The binder covers a patch of strands and loops on its target, a Rieske (2Fe-2S) protein from Planctomycetota. The strands offer mostly nonpolar side chains, including tryptophan, isoleucine and methionine, while the loops add histidine, arginine and acidic residues.

Target sequence: MVREMESTGKPAKRYITVAHLEELPEGGSLLVQKDGHDIALFRVQDEVFAMSDLCPHMGDSLSAGQLWEGTIICPRHMWAFRLKDGVCEDVPNLRATLYEVRLVEGEIQVALPPERPPLSAETGECGDCNCGR

The binder is an 83-residue helical minibinder that meets this surface mainly through helices 4 and 5.

Starting binder sequence: SSEAKYLLLEIFKELGISEDALEDAYKFLRKRVSEEDLYNIAKARLEALKQGISFDDFVIKVRDKYSIKSIYAFKKAIMKAQQ

The two are predicted to dock like this:
């Protein structure tokens, strides 16, 4: 009776409430820690963006950075990431992790990755024993 | 033109950037950074460049003295000129 979601091939997106819109003023940034994720929220021209707060360069807090011309500038080395697609302006092959956002009755909700971590499914070439060579 | 523009030219020479890009870079910076901050950032960057200090390490040195917006605008002007 309860397994209809399992046969679709793709898990449904899981949105969670991470903040209320009144906590995030225009031009503002907010760090939310939810379900083991550090989530940076930004509000620009009445649109809300969400990304991992960990800068992909060295792990600094993106929510502590500066919003500038559609990007968030990391406070450590001033690398900028586009809010719409996460692409680094400084190193185009580097990308911040974005989360999908929806607003529901004044709540900011973000979609988290599926709950099935690929730990055992990573590129396992190490047959078993010794991976040193 | 200005002392800041002259320092920017010296930075271009150190980085091998064409002088043809200087005017556009300076105009970009003048809209975004005060002349005093631009002069001081450019002076510090030129000194750092001559010591072989990367831009990332330079940022660590100066980030407490200038706004993120000023430092990033300076970086962006250089990046655009290098294209």
């Amino acid at each position: 009776m309860v397994r209809e979601m399992e046969s679709t091939g793709k898990p449904a997106k899981r949105y969670i409430t991470v903040a209320h819109l009144e906590e995030l003023p225009e031009g503002g940034s907010l760090l939310v820690q939810k379900d083991g994720h550090d989530i940076a929220l930004f509000r620009v021209q009445d649109e809300v963006f969400a990304m991992s707060d960990l800068c992909p360069h060295m792990g600094d807090s993106l929510s502590a950075g500066q919003l500038w011309e559609g990007t968030i500038i990391c406070p450590r080395h001033m690398w900028a990431f586009r809010l719409k697609d996460g692409v680094c302006e400084d190193v185009p092959n580097l990308r911040a992790t974005l989360y999908e956002v929806r607003l529901v009755e004044g709540e900011i909700q973000v979609a988290l990755p599926p709950e099935r971590p690929p730990l055992s499914a990573e590129t396992g070439e190490c047959g078993d024993c010794n991976c040193g060579r | 033109s200005s002392e800041a523009k002259y320092l920017l030219l010296e930075i271009f020479k150190e980085l091998g950037i064409s002088e043809d890009a200087l005017e556009d870079a300076y105009k970009f910076l003048r809209k975004r950074v005060s002349e005093e901050d631009l002069y001081n950032i450019a002076k510090a960057r030129l000194e750092a460049l001559k010591q072989g200090i990367s831009f990332d390490d330079f940022v660590i040195k100066v980030r407490d003295k200038y706004s993120i917006k000023s430092i990033y605008a300076f970086k962006k002007a250089i990046m655009k000129a290098q294209q």

All structures and outcomes here are computed rather than measured, so real binding may differ. Each variant is compared with the reference, the best design up to that point, which is initially the starting sequence. An edit is carried forward only when its variant becomes the reference.

## Lys75Val

What happens when Lys75Val puts a small nonpolar residue on helix 5? Predicted affinity falls sharply. The binder's lysine forms a salt bridge with target Asp90 and a hydrogen bond to the backbone of target His77. Valine's side chain can do neither, which may be why the binder can no longer be placed reliably on the target.

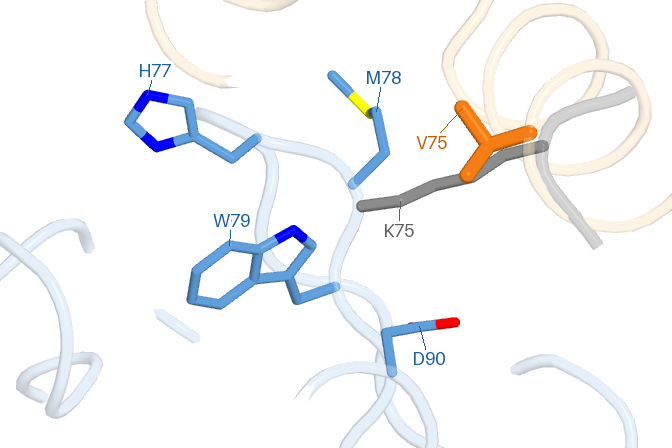
Lys75Val, with the old side chain in gray, the new one in orange, and target His77, Met78, Trp79 and Asp90 in blue. These views use one predicted model apiece and draw its polar contacts as dashes; the text counts only contacts that most of the models share.

## Ile68Val

Does removing a single carbon from helix 5 with Ile68Val matter? The variant comes out ahead in the prediction and becomes the reference. Isoleucine lies against target Gly65, Gln66, Ile73, Pro75 and Met78, while valine keeps only Gln66, Ile73 and Met78. The lost contacts do not explain the gain, though the smaller side chain may settle more comfortably here.

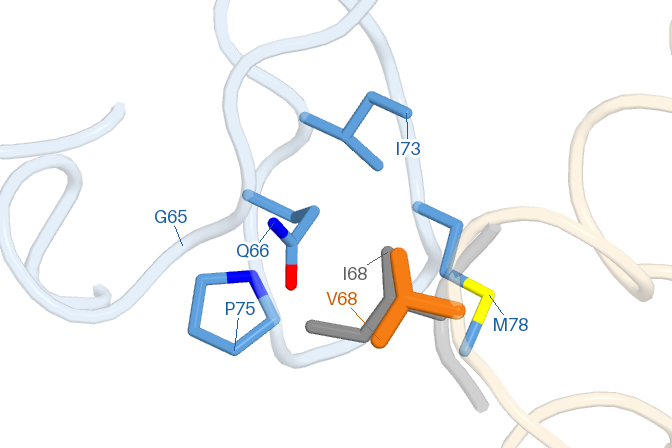
Ile68Val beside target Gly65, Gln66, Ile73, Pro75 and Met78.

## Arg63Met

How does the binder fare with Arg63Met, which leaves a long but uncharged side chain on helix 4? It comes out far behind in the prediction. Arginine donates a hydrogen bond to the backbone of target Arg76, whereas methionine only grazes target Pro75, Arg76 and Met78. Binder Asp56, Val59 and Ile60 also lose contacts, although binder Tyr72 gains a hydrogen bond to target Asp90. The arginine probably helps hold helix 4 against the loop.

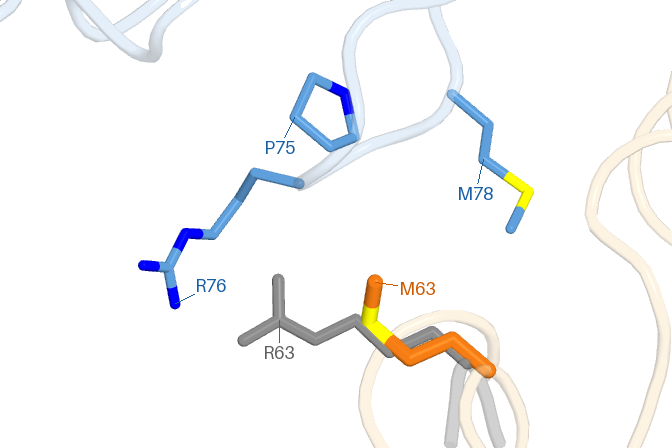
Arg63Met with target Pro75, Arg76 and Met78.

## Lys69Glu

What does reversing a charge on helix 5 with Lys69Glu do? Predicted affinity is essentially unchanged, so lysine stays. Both side chains rest against target Gln66 and Trp68, and glutamate adds a hydrogen bond to Gln66. A new hydrogen bond need not bring a net gain, since polar groups give up bonds to water to make it.

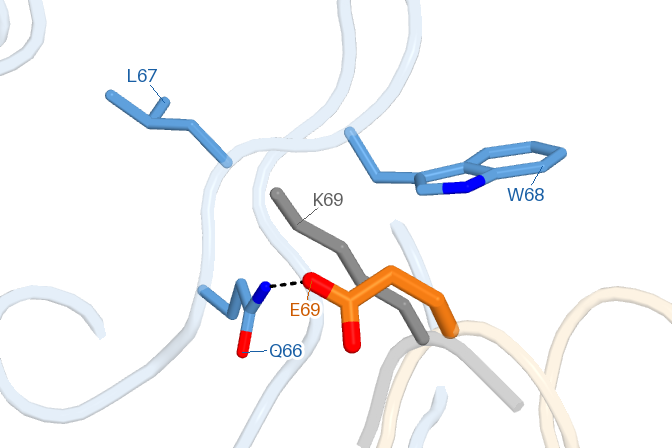
Lys69Glu near target Gln66, Leu67 and Trp68.

## Ile60Asp

How is an acid received on helix 4, in Ile60Asp? Predicted affinity falls. Isoleucine leans on target Arg76 and His77, while aspartate makes a salt bridge with the former and a hydrogen bond with the latter. However, binder Arg63 loses its backbone hydrogen bond and sits near the like charge of target Arg76. That disturbance may outweigh the new polar contacts.

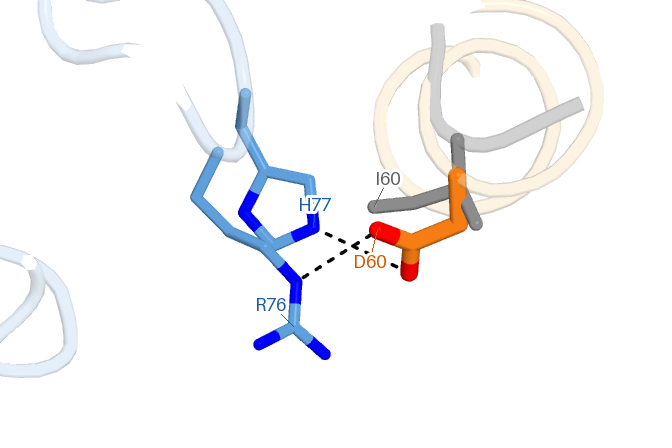
Ile60Asp alongside target Arg76 and His77.

## Tyr72Trp

What follows when Tyr72Trp enlarges an aromatic side chain on helix 5? The prediction puts this variant far behind the reference. Tyrosine nestles among target Trp68, Ile73, Met78 and Ala80. With tryptophan, no dependable arrangement of the complex emerges, so its contacts are unknown. The rigid double ring is plausibly too bulky for this site.

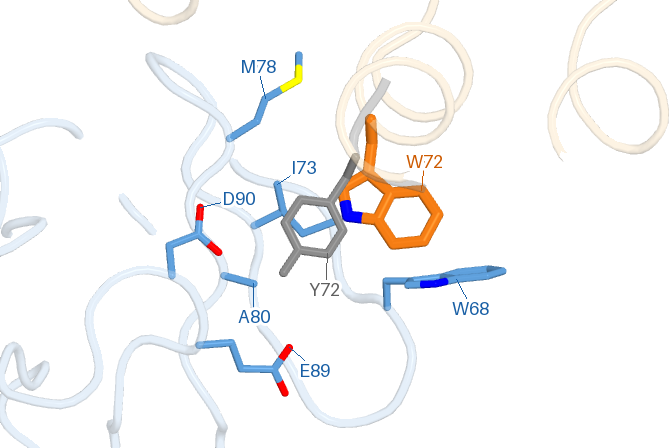
Tyr72Trp with target Trp68, Ile73, Met78, Ala80, Glu89 and Asp90.

## Ile71Phe

Does Ile71Phe, a ring in place of a branched chain on helix 5, help or hurt? The variant comes out behind in the prediction. Both residues contact target Met78, but with phenylalanine present, binder Ile60 loses touch with target Arg76. The ring may shift the way the neighboring helix sits.

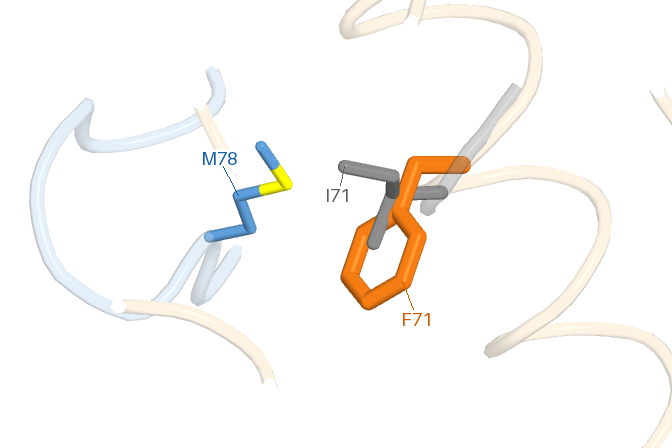
Ile71Phe next to target Met78.

## Met79Gln

What comes of making helix 5 more polar with Met79Gln? Predicted affinity drops. The binder's methionine only brushes target Asp90, and glutamine forms a hydrogen bond to it. The contacts alone do not account for the result; perhaps removing water from the amide and the acid costs more than their bond returns.

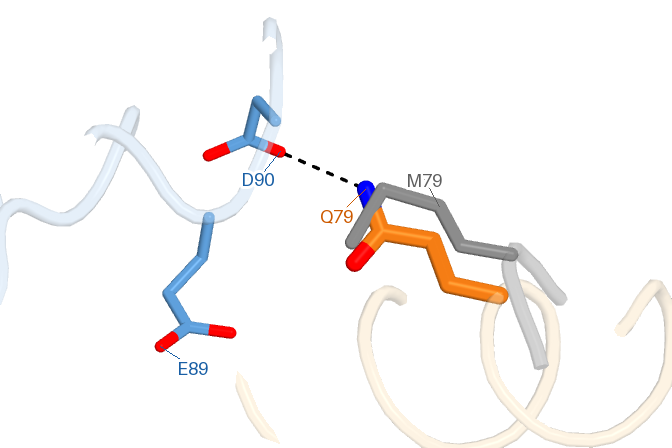
Met79Gln near target Glu89 and Asp90.

## Lys69Arg

Does the form of a positive charge on helix 5 matter, as in Lys69Arg? The prediction comes out about level, and the reference stands. Arginine keeps lysine's contact with target Trp68 but gives up the one with Gln66. Since glutamate performs similarly, charge seems to count for little at this position.

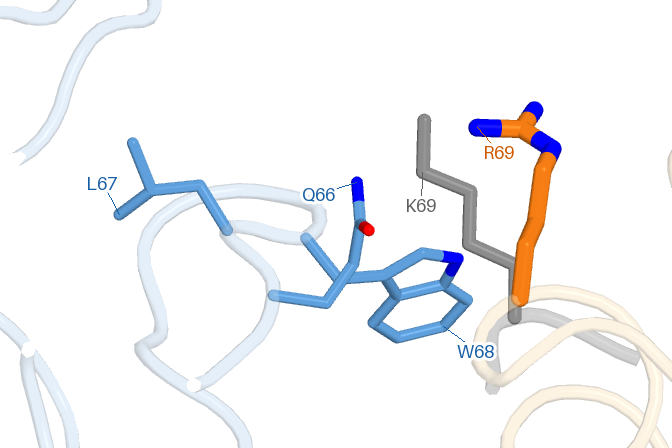
Lys69Arg beside target Gln66, Leu67 and Trp68.

## Asp56Thr

Where does Asp56Thr, trading an acid for a hydroxyl on helix 4, leave the design? It falls behind in the prediction. Aspartate touches target His77 and accepts a hydrogen bond from target Trp79. Threonine retains only the His77 contact, and binder Ile60 parts from target Arg76. A hydroxyl appears to be a poor substitute for the carboxylate here.

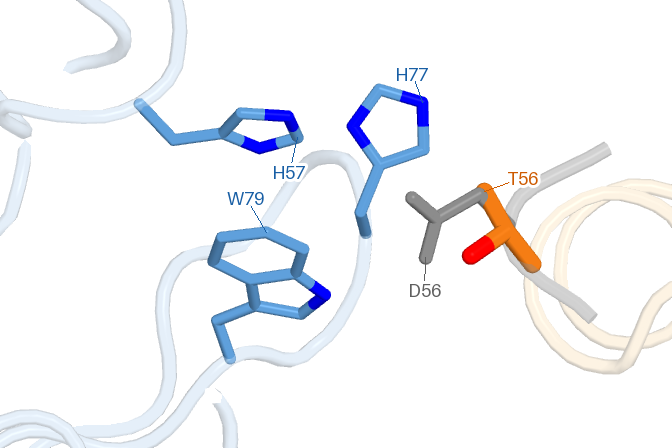
Asp56Thr with target His57, His77 and Trp79.

## Ile71Ala

What if Ile71Ala cuts a helix 5 side chain back to a methyl group? Predicted affinity falls steeply. Alanine hardly reaches target Met78, against which isoleucine fits. Binder Arg63 and Tyr72 pick up contacts, but binder Asp56 and Val59 lose their hold on target His77, and the hydrogen bond to target Trp79 disappears. Isoleucine's bulk likely supports the seating of both helices.

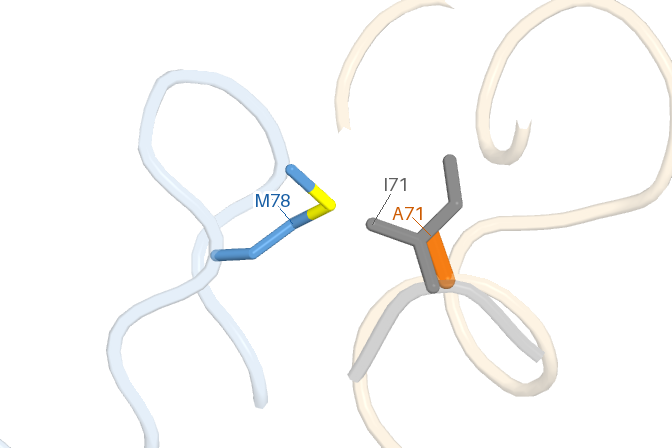
Ile71Ala beside target Met78.

## Lys76Ala

How much changes when Lys76Ala takes a positive charge off helix 5? Predicted affinity holds about steady, and the edit is not kept. Lysine's salt bridge with target Glu89 vanishes, and alanine makes no lasting contact in its place. This bridge apparently contributes little, as is common when water competes for both charges.

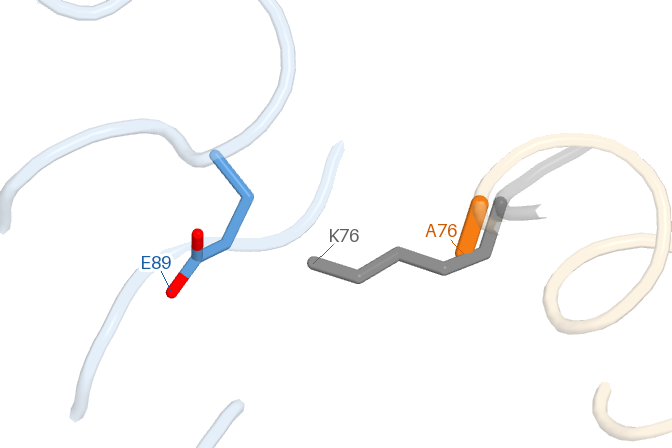
Lys76Ala with target Glu89.

## Tyr72Arg

What is the effect of Tyr72Arg, which swaps a ring on helix 5 for a long, charged chain? Predicted affinity rises sharply, and this variant, which also carries Ile68Val, becomes the reference.

Arginine preserves tyrosine's contacts with target Trp68, Ile73 and Ala80. Instead of resting against target Met78, it hydrogen-bonds to that residue's backbone, and it forms salt bridges with target Glu89 and Asp90. Binder Arg32 and Ala73 also come into contact with target Trp68. Arginine seems to suit both parts of the site, with a hydrocarbon stem for the nonpolar strands and a charged tip for the acidic loop.

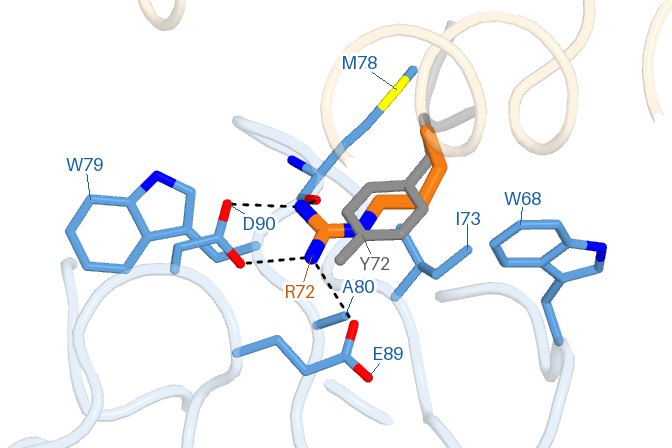
Tyr72Arg among target Trp68, Ile73, Met78, Ala80, Glu89 and Asp90.

## Val68Asp

How does Val68Asp, an acid of similar size on helix 5, compare with the reference? It comes out behind in the prediction. Aspartate still meets target Gln66 and Met78 but loses valine's contact with target Ile73, while binder Arg63 gains one with target Met78. Placing a charge on this largely nonpolar spot is probably costly, so small size alone is not enough.

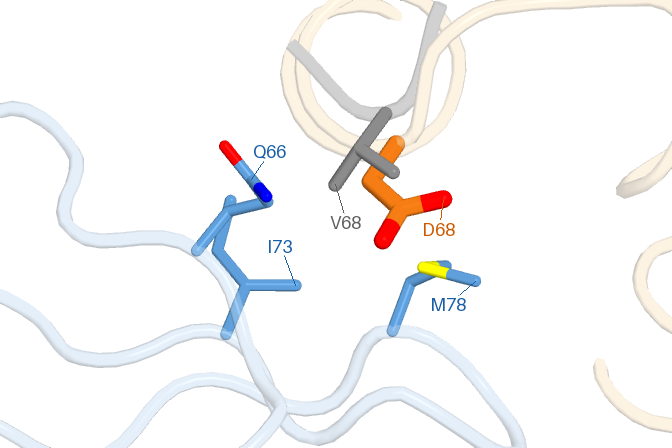
Val68Asp near target Gln66, Ile73 and Met78.

## Ile60Val

What does trimming a helix 4 side chain with Ile60Val bring? The two designs are roughly tied in the prediction, so isoleucine remains. It sits snugly against target Arg76 and His77, which valine merely skims. Close contact here appears dispensable, and the earlier setback with aspartate more likely reflects charge than size.

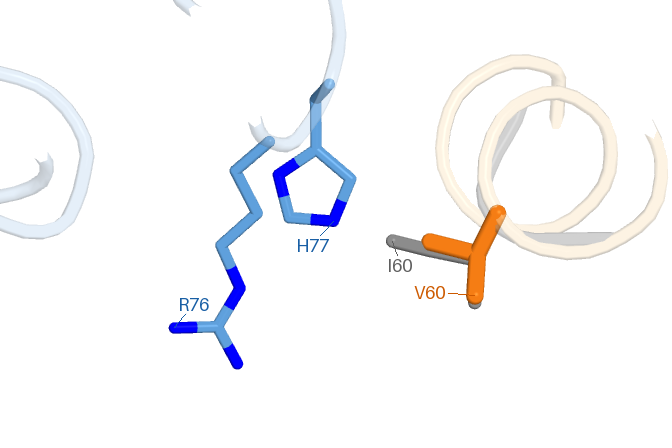
Ile60Val next to target Arg76 and His77.

## Asp56Met

Which way does Asp56Met, a flexible nonpolar residue on helix 4, move the design? Predicted affinity declines. Methionine lies against target His77 and Trp79 as aspartate does, but the hydrogen bond to Trp79 is gone, and binder Ile60 again loses target Arg76. Threonine shares both losses, suggesting that aspartate's bond helps position this helix.

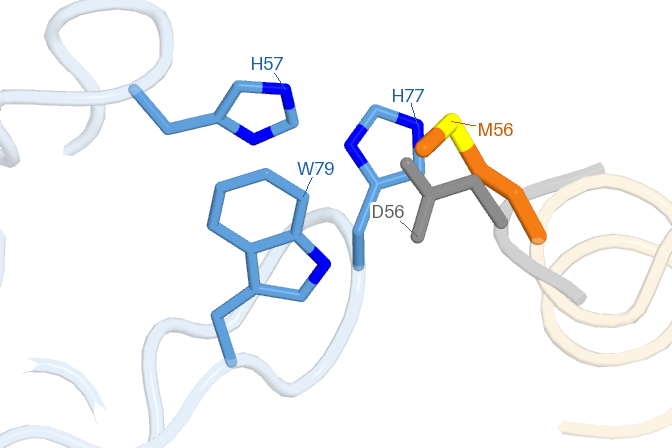
Asp56Met alongside target His57, His77 and Trp79.

## Arg72Val

What results when Arg72Val places a short, branched residue on helix 5? The variant lands far behind in the prediction. Valine touches target Trp68, Ile73 and Met78, but lacks arginine's backbone hydrogen bond and its salt bridges to target Glu89 and Asp90. Binder Lys75 and Lys76 find new contacts, while binder Met79 loses its own. Nonpolar contact alone seems unable to replace what the charged tip provides.

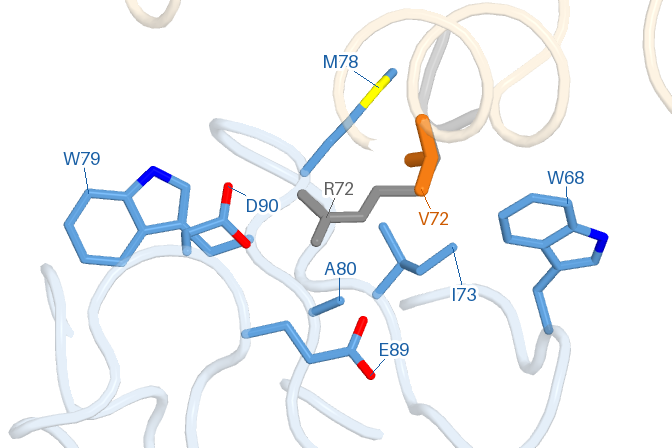
Arg72Val amid target Trp68, Ile73, Met78, Ala80, Glu89 and Asp90.

## Arg32Lys

Over on helix 2, does Arg32Lys make a difference? Predicted affinity scarcely moves, and the reference keeps its arginine. Either residue contacts target Trp68 and forms a salt bridge with target Glu69, which probably explains the tie. Elsewhere, binder Lys76 gains a bridge to that same glutamate and binder Ala73 leaves target Trp68.

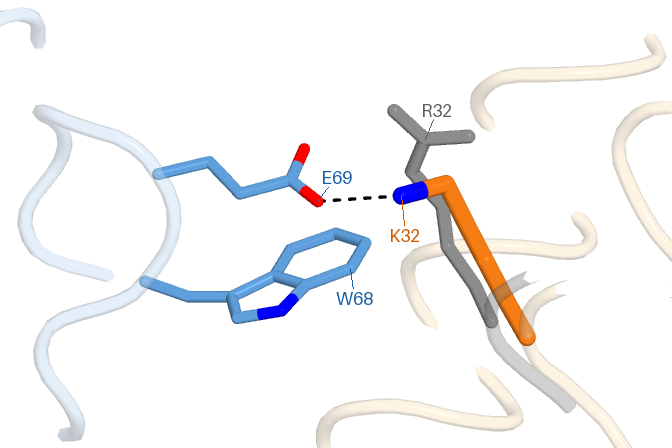
Arg32Lys with target Trp68 and Glu69.

## Ile71Met

How does an unbranched chain perform on helix 5, in Ile71Met? It runs about even with the reference in the prediction and is not adopted. Methionine maintains isoleucine's contact with target Met78. Taken with phenylalanine and alanine, this points to a preference for a medium-sized nonpolar side chain.

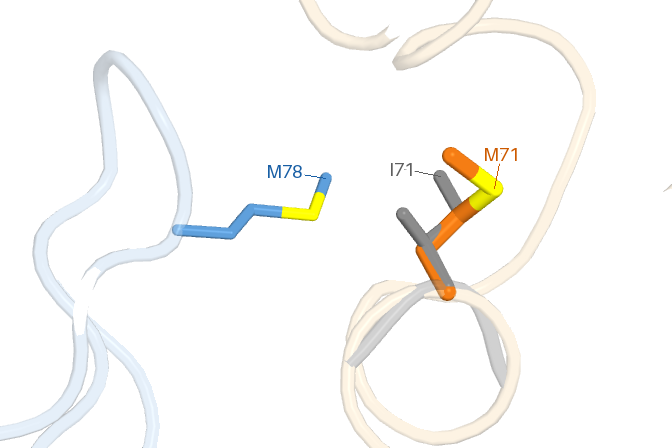
Ile71Met near target Met78.

## The final design

The best design overall is Ile68Val/Tyr72Arg, which comes out far ahead of the start in the prediction and has a confidently modelled interface.

Final binder sequence: SSEAKYLLLEIFKELGISEDALEDAYKFLRKRVSEEDLYNIAKARLEALKQGISFDDFVIKVRDKYSVKSIRAFKKAIMKAQQ

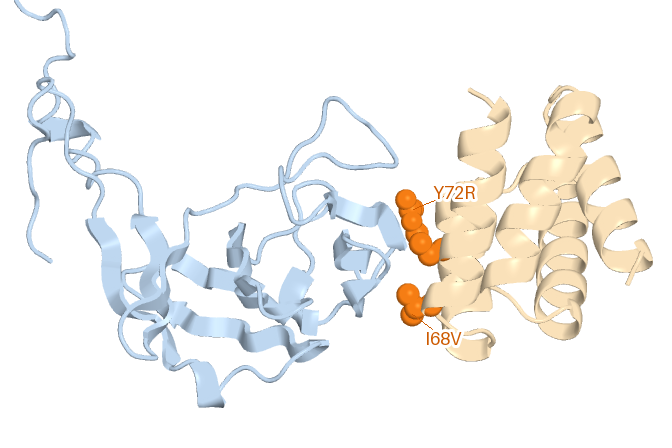
The whole final complex, with the target in pale blue, the binder in pale orange and the Ile68Val/Tyr72Arg side chains as orange spheres.

## What this target wants from a binder

The predictions favor a binder that covers the nonpolar surface of target Trp68, Ile73 and Met78 while reaching the backbone and acidic groups beside it. Arginine at binder position 72 does both, and fares far better than tyrosine, tryptophan or valine. Along the same helix, the preferred residues are a small nonpolar valine at 68, a medium-sized isoleucine or methionine at 71, lysine at 75 facing target Asp90, and methionine over glutamine at 79.

On helix 4, the predictions favor specific hydrogen bonds, between binder Asp56 and target Trp79 and between binder Arg63 and the backbone of target Arg76, with isoleucine or valine at position 60 between them. Other binder positions look more forgiving: 32 takes either arginine or lysine, 69 takes either charge, and 76 can do without its salt bridge.

The changes to avoid, by these predictions, are acids at binder positions 60 and 68, larger rings at 71 and 72, alanine at 71, and removal of the charged groups at 56, 63, 72 and 75. An added hydrogen bond or salt bridge does not by itself raise predicted affinity, and it looks most useful when the surrounding contacts stay intact.